User: How does this 68-residue minibinder sit on its target, ferredoxin?
Starting design: SSDAEIAAMAREMAERQMEVVERRPDITKRESLAMNRRTAEKFPEGSFQRKLAEEAAKAFAELIRERQ
Target: MAGENLTGQQAISEQAQQSAKKYQILHDRPNCIGCAACAAVAPDFWTMHEDGKSDIVGCKKRDDEWEELDIEEKDFQVNKEAADSCPVNVIHIVNKETGEKII

The two are predicted to dock like this:
Amino acid sequence: MAGENLTGQQAISEQAQQSAKKYQILHDRPNCIGCAACAAVAPDFWTMHEDGKSDIVGCKKRDDEWEELDIEEKDFQVNKEAADSCPVNVIHIVNKETGEKII
Amino acid sequence: SSDAEIAAMAREMAERQMEVVERRPDITKRESLAMNRRTAEKFPEGSFQRKLAEEAAKAFAELIRERQ
């Protein structure tokens, strides 16, 4: 029980954490205009960079400068509000389970 | 920040916004302006962010008019 259960519990925990992150935020950073609305609405997830554009805290940055972050259901609404605040529609959210582009 | 500083920041943002919107097939100038106005409503009254968002909407509307 001890060794196999610990390994099984670790694998289950990692899979549960990955499953809990049902949504992905995408940020088309090259087209960000620097309005700072996202950082004001969702400061735990968005910060302003020295170049005047925003960044997703803890993101993976792609070669095309887009940013990605997987988030849990509890963090969906505040990031939806951040995306709704963008006057150039550069913040997107995808449901990872269905592939639905929510915004 | 003074009102003049906020207005200058808003104008710079609106000019960047116009450059982006003119390159984007998925949003019109009028749609982008409507989103500015909705964005302002998301901030508390009197906040810096609300004042800046309101000024940015005004600046962008002026740029639309100038390009007609």
């Amino acid at each position: 029980m001890a060794g196999e259960n610990l390994t099984g519990q670790q694998a289950i925990s990692e899979q549960a954490q990955q499953s809990a992150k049902k949504y992905q935020i995408l940020h088309d950073r090259p087209n960000c205009i620097g309005c700072a609305a996202c950082a004001a609405v969702a400061p735990d997830f968005w910060t302003m960079h020295e170049d005047g554009k925003s960044d997703i805290v803890g993101c993976k940055k792609r070669d095309d400068e887009w940013e990605e972050l997987d988030i849990e259901e509890k963090d969906f609404q505040v990031n939806k509000e951040a995306a709704d605040s963008c006057p150039v529609n550069v913040i997107h959210i995808v449901n990872k389970e269905t592939g639905e582009k929510i915004i | 920040s003074s009102d003049a500083e906020i207005a200058a920041m808003a104008r710079e943002m609106a000019e960047r916004q116009m450059e982006v919107v003119e390159r984007r097939p998925d949003i019109t100038k009028r749609e982008s302006l409507a989103m500015n106005r909705r964005t302002a409503e998301k901030f508390p009254e009197g906040s810096f962010q609300r004042k800046l968002a309101e000024e940015a909407a005004k600046a962008f509307a002026e740029l639309i008019r100038e390009r007609q």

Expert: It leans mainly on the target's loops. From the binder's first helix, Met13, Arg16, Gln17, Val20 and Arg23 meet target Asn31, Ile33, Cys35 and Val88. From its second, Ser32, Met35, Thr39 and Lys42 meet target Ala37, Ser85 and Pro87. Binder loop residues Arg24 and Phe43 reach target Val88 and Ala40, respectively. All structures and outcomes here are computed, not measured.

User: Is p.Ser32Ala in the binder bad news for binding?

Expert: Yes, predicted binding suffers. Binder Ser32 hydrogen-bonds to the backbone of target Pro87, and alanine lacks the hydroxyl to do so. Losing that bond is the likely cause, though the mutant cannot be placed reliably on the target.

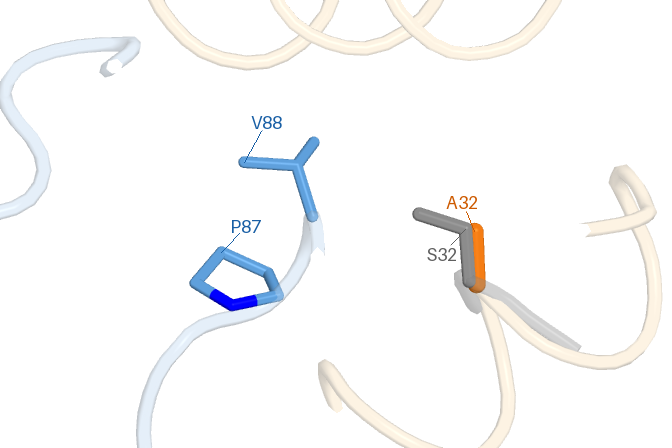
p.Ser32Ala beside target Pro87 and Val88, with the old side chain gray, the new one orange and target residues blue. In every panel, a dashed line is a polar contact in that particular model; the description keeps to bonds found in a majority of the models.

User: How does p.Val20Ala stack up against the running best, still the starting design?

Expert: Behind it in predicted binding. Binder Val20 rests against target Asn31 and Val88. The mutant's position is uncertain, but alanine is probably too short to fill that space.

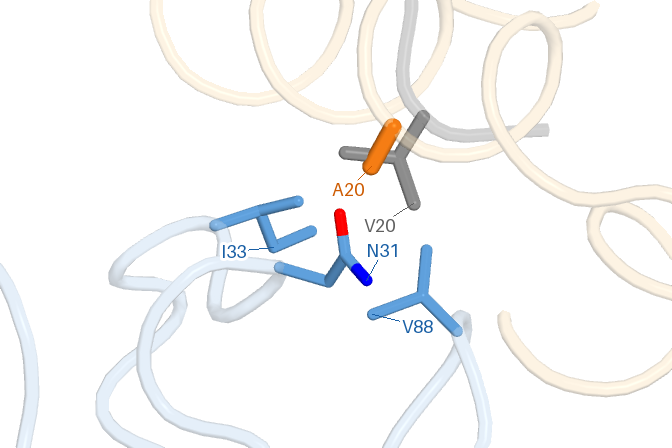
p.Val20Ala with target Asn31, Ile33 and Val88.

User: Say what p.Ser32Leu does to the interaction with the target.

Expert: It greatly loosens the predicted interaction. Leucine cannot reproduce serine's bond to target Pro87, and no dependable binding arrangement emerges. It fares worse than alanine, which suggests crowding as well.

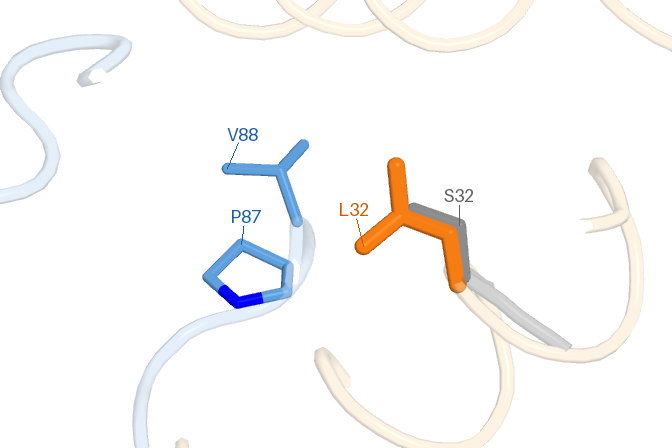
p.Ser32Leu laid onto the earlier design's pose, near target Pro87 and Val88.

User: Would p.Ser32Trp help or hurt the interaction?

Expert: Hurt, and badly, by the prediction. How this mutant would sit is unclear. Its rigid double ring probably cannot fit where serine approaches the backbone of target Pro87.

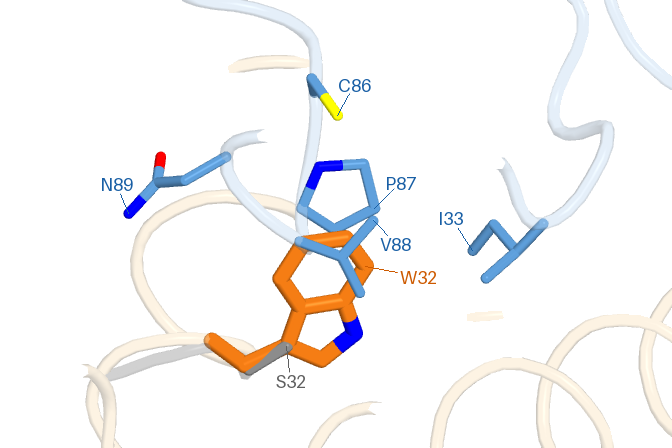
p.Ser32Trp overlaid on the earlier pose, with target Ile33 and Cys86 through Asn89.

User: Does p.Arg23Ala weaken the interaction?

Expert: No, the modelled interaction is essentially unaffected. Binder Arg23 hydrogen-bonds to target Asn31, while alanine makes no lasting contact. The bond seems dispensable, perhaps because water serves both partners about as well. Arg23 stays.

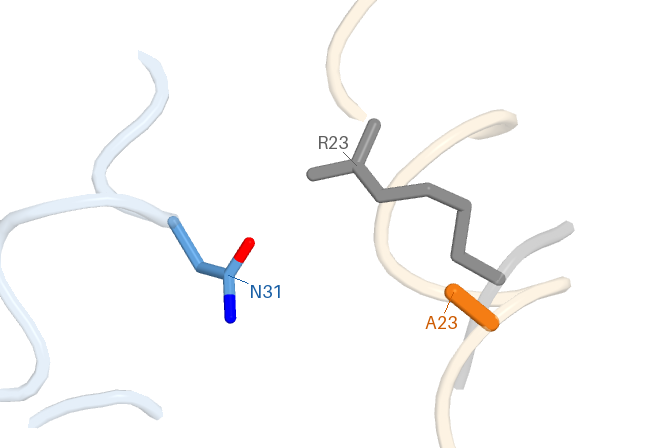
p.Arg23Ala beside target Asn31.

User: I'm worried p.Thr39Arg might wreck binding. Should I be?

Expert: Yes, binding is predicted to worsen sharply. Binder Thr39 lies against target Ala37 and hydrogen-bonds to the backbone of target Ser85. The mutant has no trustworthy placement; long, charged arginine plausibly overfills a spot suited to compact threonine.

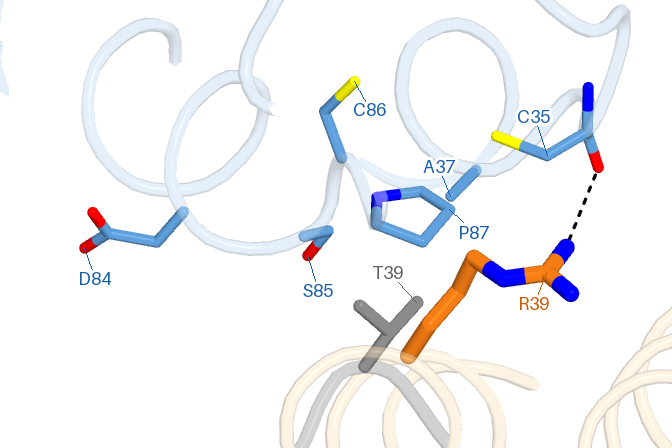
p.Thr39Arg among target Cys35, Ala37 and Asp84 through Pro87.

User: Is p.Ser32Tyr bad news for binding?

Expert: Yes, computed binding suffers heavily, and the complex is left ill-defined. Tyrosine has a hydroxyl, but at the far end of a ring, where it presumably cannot replace serine's close bond to target Pro87.

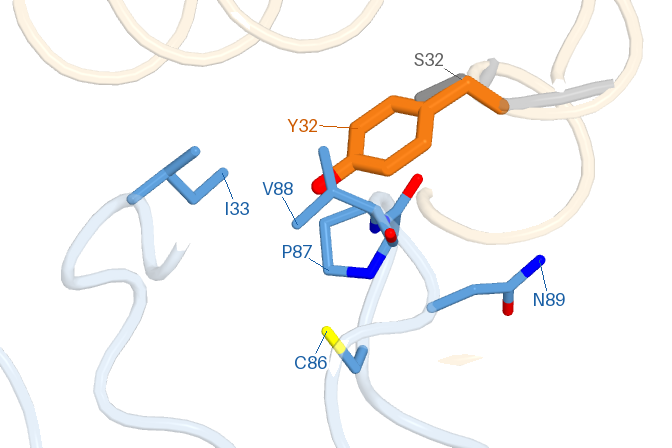
p.Ser32Tyr superimposed on the earlier pose, with target Ile33 and Cys86 through Asn89.

User: How does p.Arg24Trp stack up against the running best?

Expert: Roughly level in predicted binding. Binder Arg24 hydrogen-bonds to the backbone of target Val88, whereas tryptophan only grazes target Asp28 and Asn31. Binder Ile27 gains contact with target Asn89, which may offset the loss. The substitution is not kept.

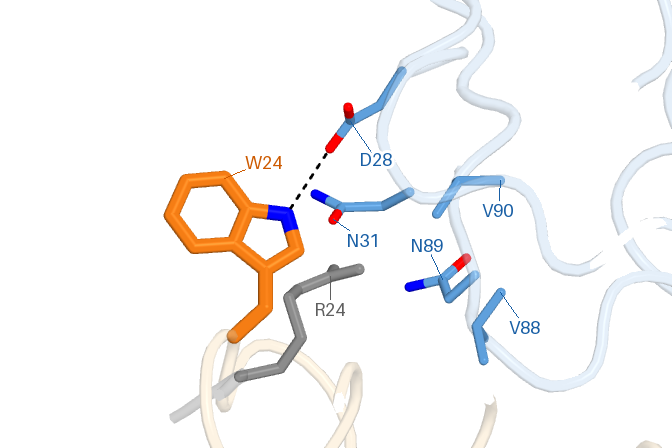
p.Arg24Trp with target Asp28, Asn31 and Val88 through Val90.

User: Say what p.Gln17Leu does to the interaction.

Expert: It loosens the modelled interaction severely. Binder Gln17 leans on target Ile33, seemingly a good partner for leucine, yet the mutant finds no convincing fit. Glutamine's polar tip or slimmer shape may matter, but the contacts don't explain it.

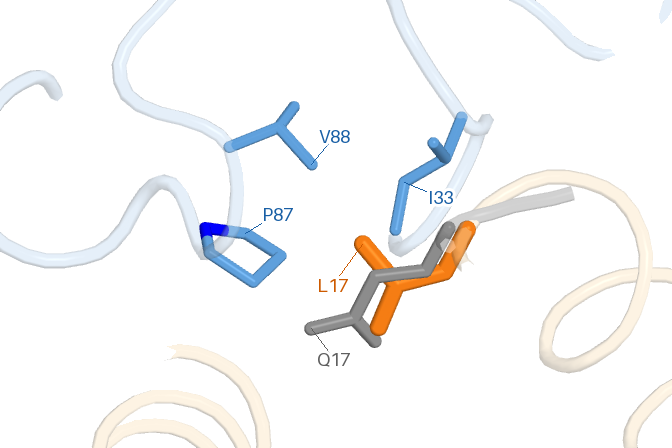
p.Gln17Leu near target Ile33, Pro87 and Val88.

User: Would p.Asn36Tyr help or hurt?

Expert: Neither, really, in the prediction. Asn36, in the binder's second helix, just brushes target Pro87, while tyrosine settles against target Cys35 and Pro87. The added contact brings no clear benefit, so Asn36 stays.

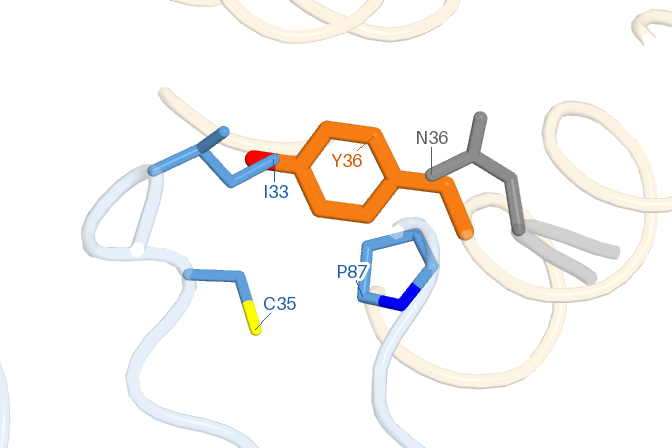
p.Asn36Tyr with target Ile33, Cys35 and Pro87.

User: Does p.Ala53His weaken the interaction?

Expert: No, the predicted interaction tightens greatly. Ala53, in the binder's third helix, has no consistent contact with the target, but histidine reaches target Cys35. Its ring probably fills a gap that a methyl group cannot span. This mutant becomes the running best.

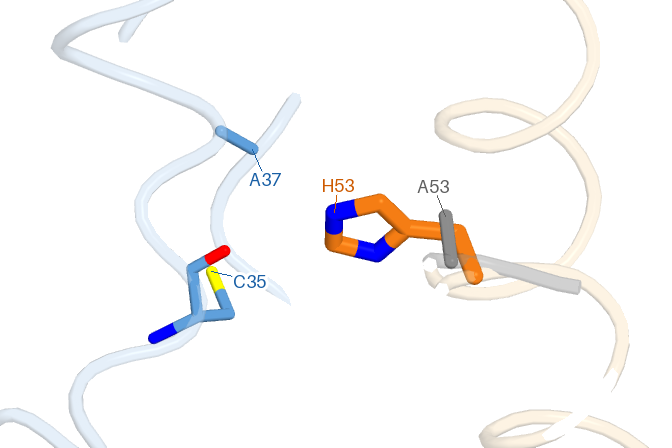
p.Ala53His beside target Cys35 and Ala37.

User: Should I worry that p.Ser32Met might wreck binding?

Expert: Yes, binding is predicted to fall far below the new running best. Methionine gives up serine's bond to target Pro87, and the mutant's placement is unresolved. Even a flexible side chain seems too much here at this size.

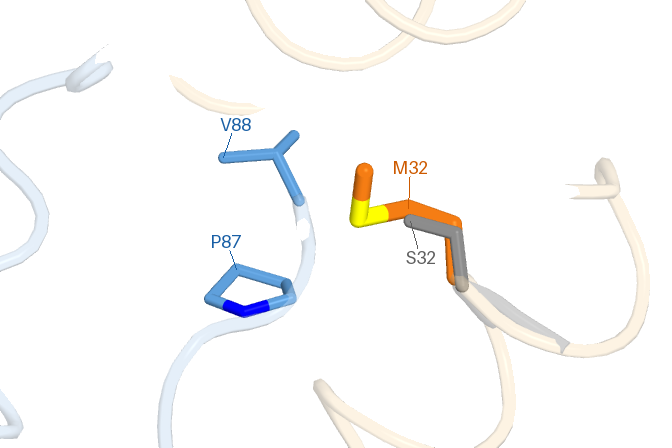
p.Ser32Met laid over the earlier pose, beside target Pro87 and Val88.

User: Is p.Asn36Asp bad news for binding?

Expert: Yes, expected binding suffers. Both side chains only skim target Pro87, so the contacts don't account for it. One possibility is that a negative charge is costly so near a nonpolar surface.

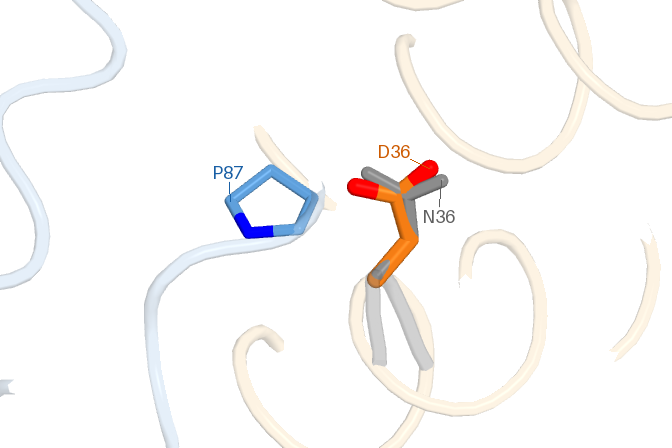
p.Asn36Asp next to target Pro87.

User: How does p.Gln49Met stack up against the running best?

Expert: Ahead of it in predicted binding. Gln49, in the binder's third helix, has only glancing contact with target Cys35 and Ala40, while methionine nestles against target Ala36. A flexible nonpolar chain likely suits that small hydrophobic surface better than an amide. Met49 is carried forward with His53.

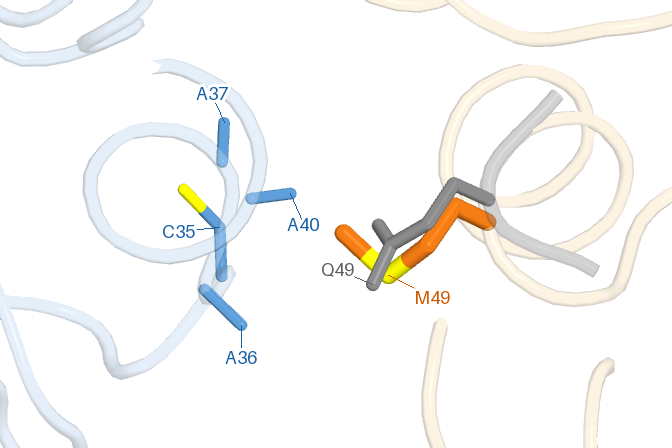
p.Gln49Met with target Cys35, Ala36, Ala37 and Ala40.

User: Say what p.Lys42Leu does to the interaction.

Expert: It loosens the computed interaction. Binder Lys42 lies against target Ser85, whereas leucine hardly reaches target Val41 and Ser85. Shorter reach may be responsible, as may losing a positive charge near target Glu81, though no salt bridge is predicted there.

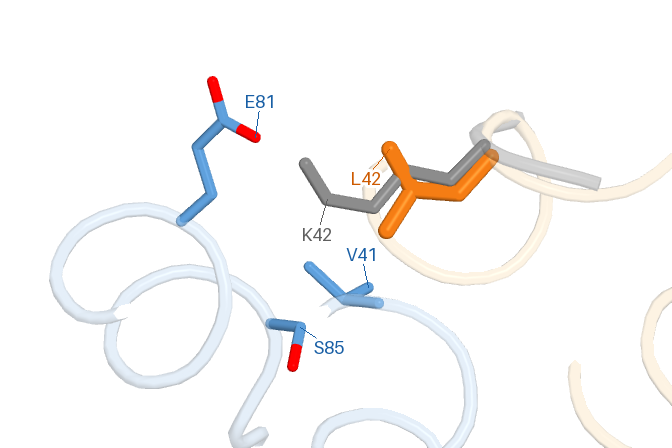
p.Lys42Leu near target Val41, Glu81 and Ser85.

User: Would p.Val20Ile help or hurt?

Expert: Hurt, according to the prediction. Isoleucine keeps valine's contacts with target Asn31 and Val88, and binder Phe43 and Met49 even gain contacts with target Val41 and Ala40, respectively. That leaves the decline unexplained, although the extra carbon might strain a close fit.

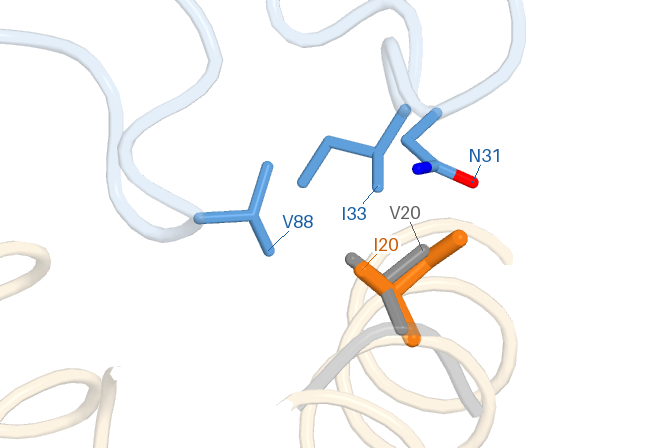
p.Val20Ile with target Asn31, Ile33 and Val88.

User: Does p.Arg16Ile weaken the interaction?

Expert: Yes, it weakens the modelled interaction. Binder Arg16 both presses against target Ile33 and hydrogen-bonds to its backbone. Isoleucine retains only the packing, which suggests the bond is worth having.

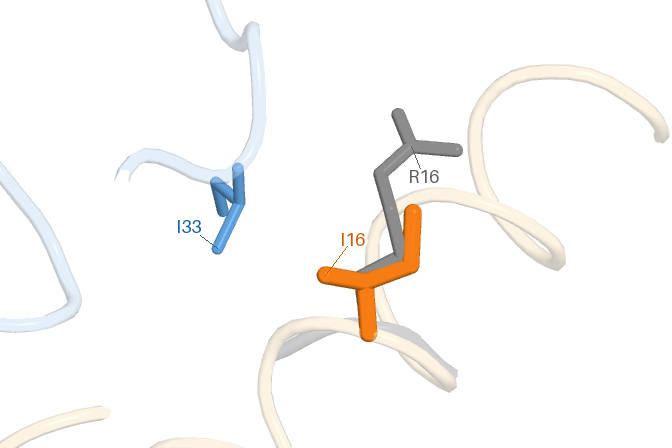
p.Arg16Ile beside target Ile33.

User: I'm worried p.Met35Lys might wreck binding. Should I be?

Expert: No, it is predicted to enhance it. In the running best, binder Met35 rests against target Asp84, Cys86 and Pro87. Lysine keeps that packing and adds hydrogen bonds to target Asn89 and the backbones of target Ala83, Asp84 and Cys86. Its carbon chain apparently stands in for methionine while its charged tip satisfies a cluster of oxygens. Binder Arg24 also gains a salt bridge with target Asp28. Lys35 joins the running best.

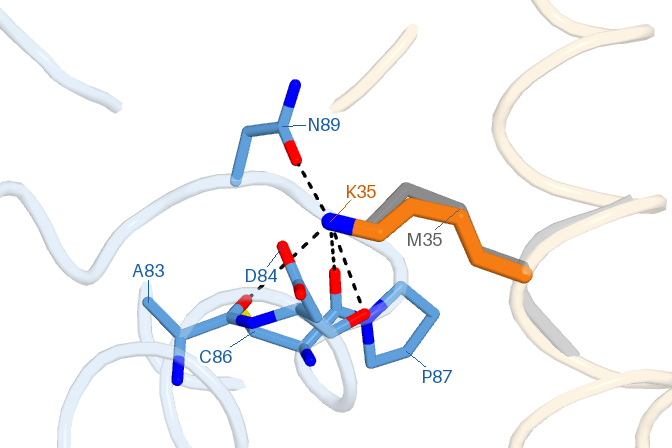
p.Met35Lys among target Ala83, Asp84, Cys86, Pro87 and Asn89.

User: Is p.Ile27Tyr bad news for binding?

Expert: No, the prediction is neutral. Binder loop residue Ile27 sits against target Val88 and Asn89. Tyrosine keeps both contacts, adds packing with target Pro87 and hydrogen-bonds to its backbone. However, binder Arg24 loses its salt bridge with target Asp28, and binder Lys35 its packing with target Cys86. Gains and losses may cancel, and Ile27 stays.

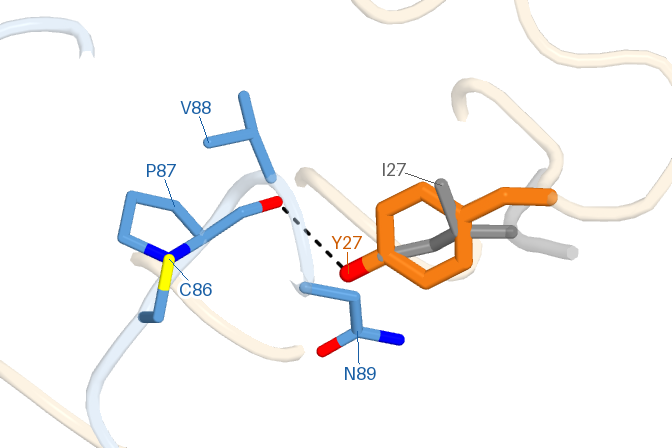
p.Ile27Tyr with target Cys86, Pro87, Val88 and Asn89.

User: Which design comes out best overall?

Expert: The one combining p.Met35Lys, p.Gln49Met and p.Ala53His: SSDAEIAAMAREMAERQMEVVERRPDITKRESLAKNRRTAEKFPEGSFMRKLHEEAAKAFAELIRERQ

Its predicted binding is far better than the starting design's, and its interface is modelled with confidence. In this complex, binder His53 also hydrogen-bonds to the backbone of target Cys35.

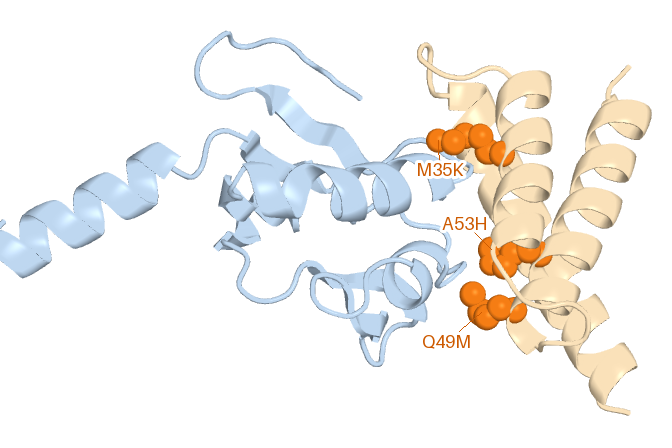
The whole final complex, with the target pale blue, the binder pale orange and side chains that differ from the start as orange spheres.

User: So what does this target want from a binder?

Expert: The predictions favor close packing combined with hydrogen bonds to the target's backbone. Along target Ala83 to Asn89, that means a small serine at binder position 32, a compact threonine at 39 and a long, positively charged donor, lysine, at 35. Lysine is also preferred to leucine at 42.

Along target Asn31 to Ala36, they favor a third binder helix that reaches the surface, with histidine at 53 and nonpolar methionine at 49. On the binder's first helix, they prefer arginine at 16 and glutamine at 17 to the branched hydrophobic replacements tried, and valine at 20 to both smaller alanine and larger isoleucine.

They disfavor bulk at binder position 32, arginine at 39 and leucine at 17 most strongly, and also count against alanine at 32 and aspartate at 36. Binder positions 23, 24 and 27 each tolerate the one substitution tried. Extra contact alone, as with tyrosine at 27 or 36, does not guarantee better predicted binding.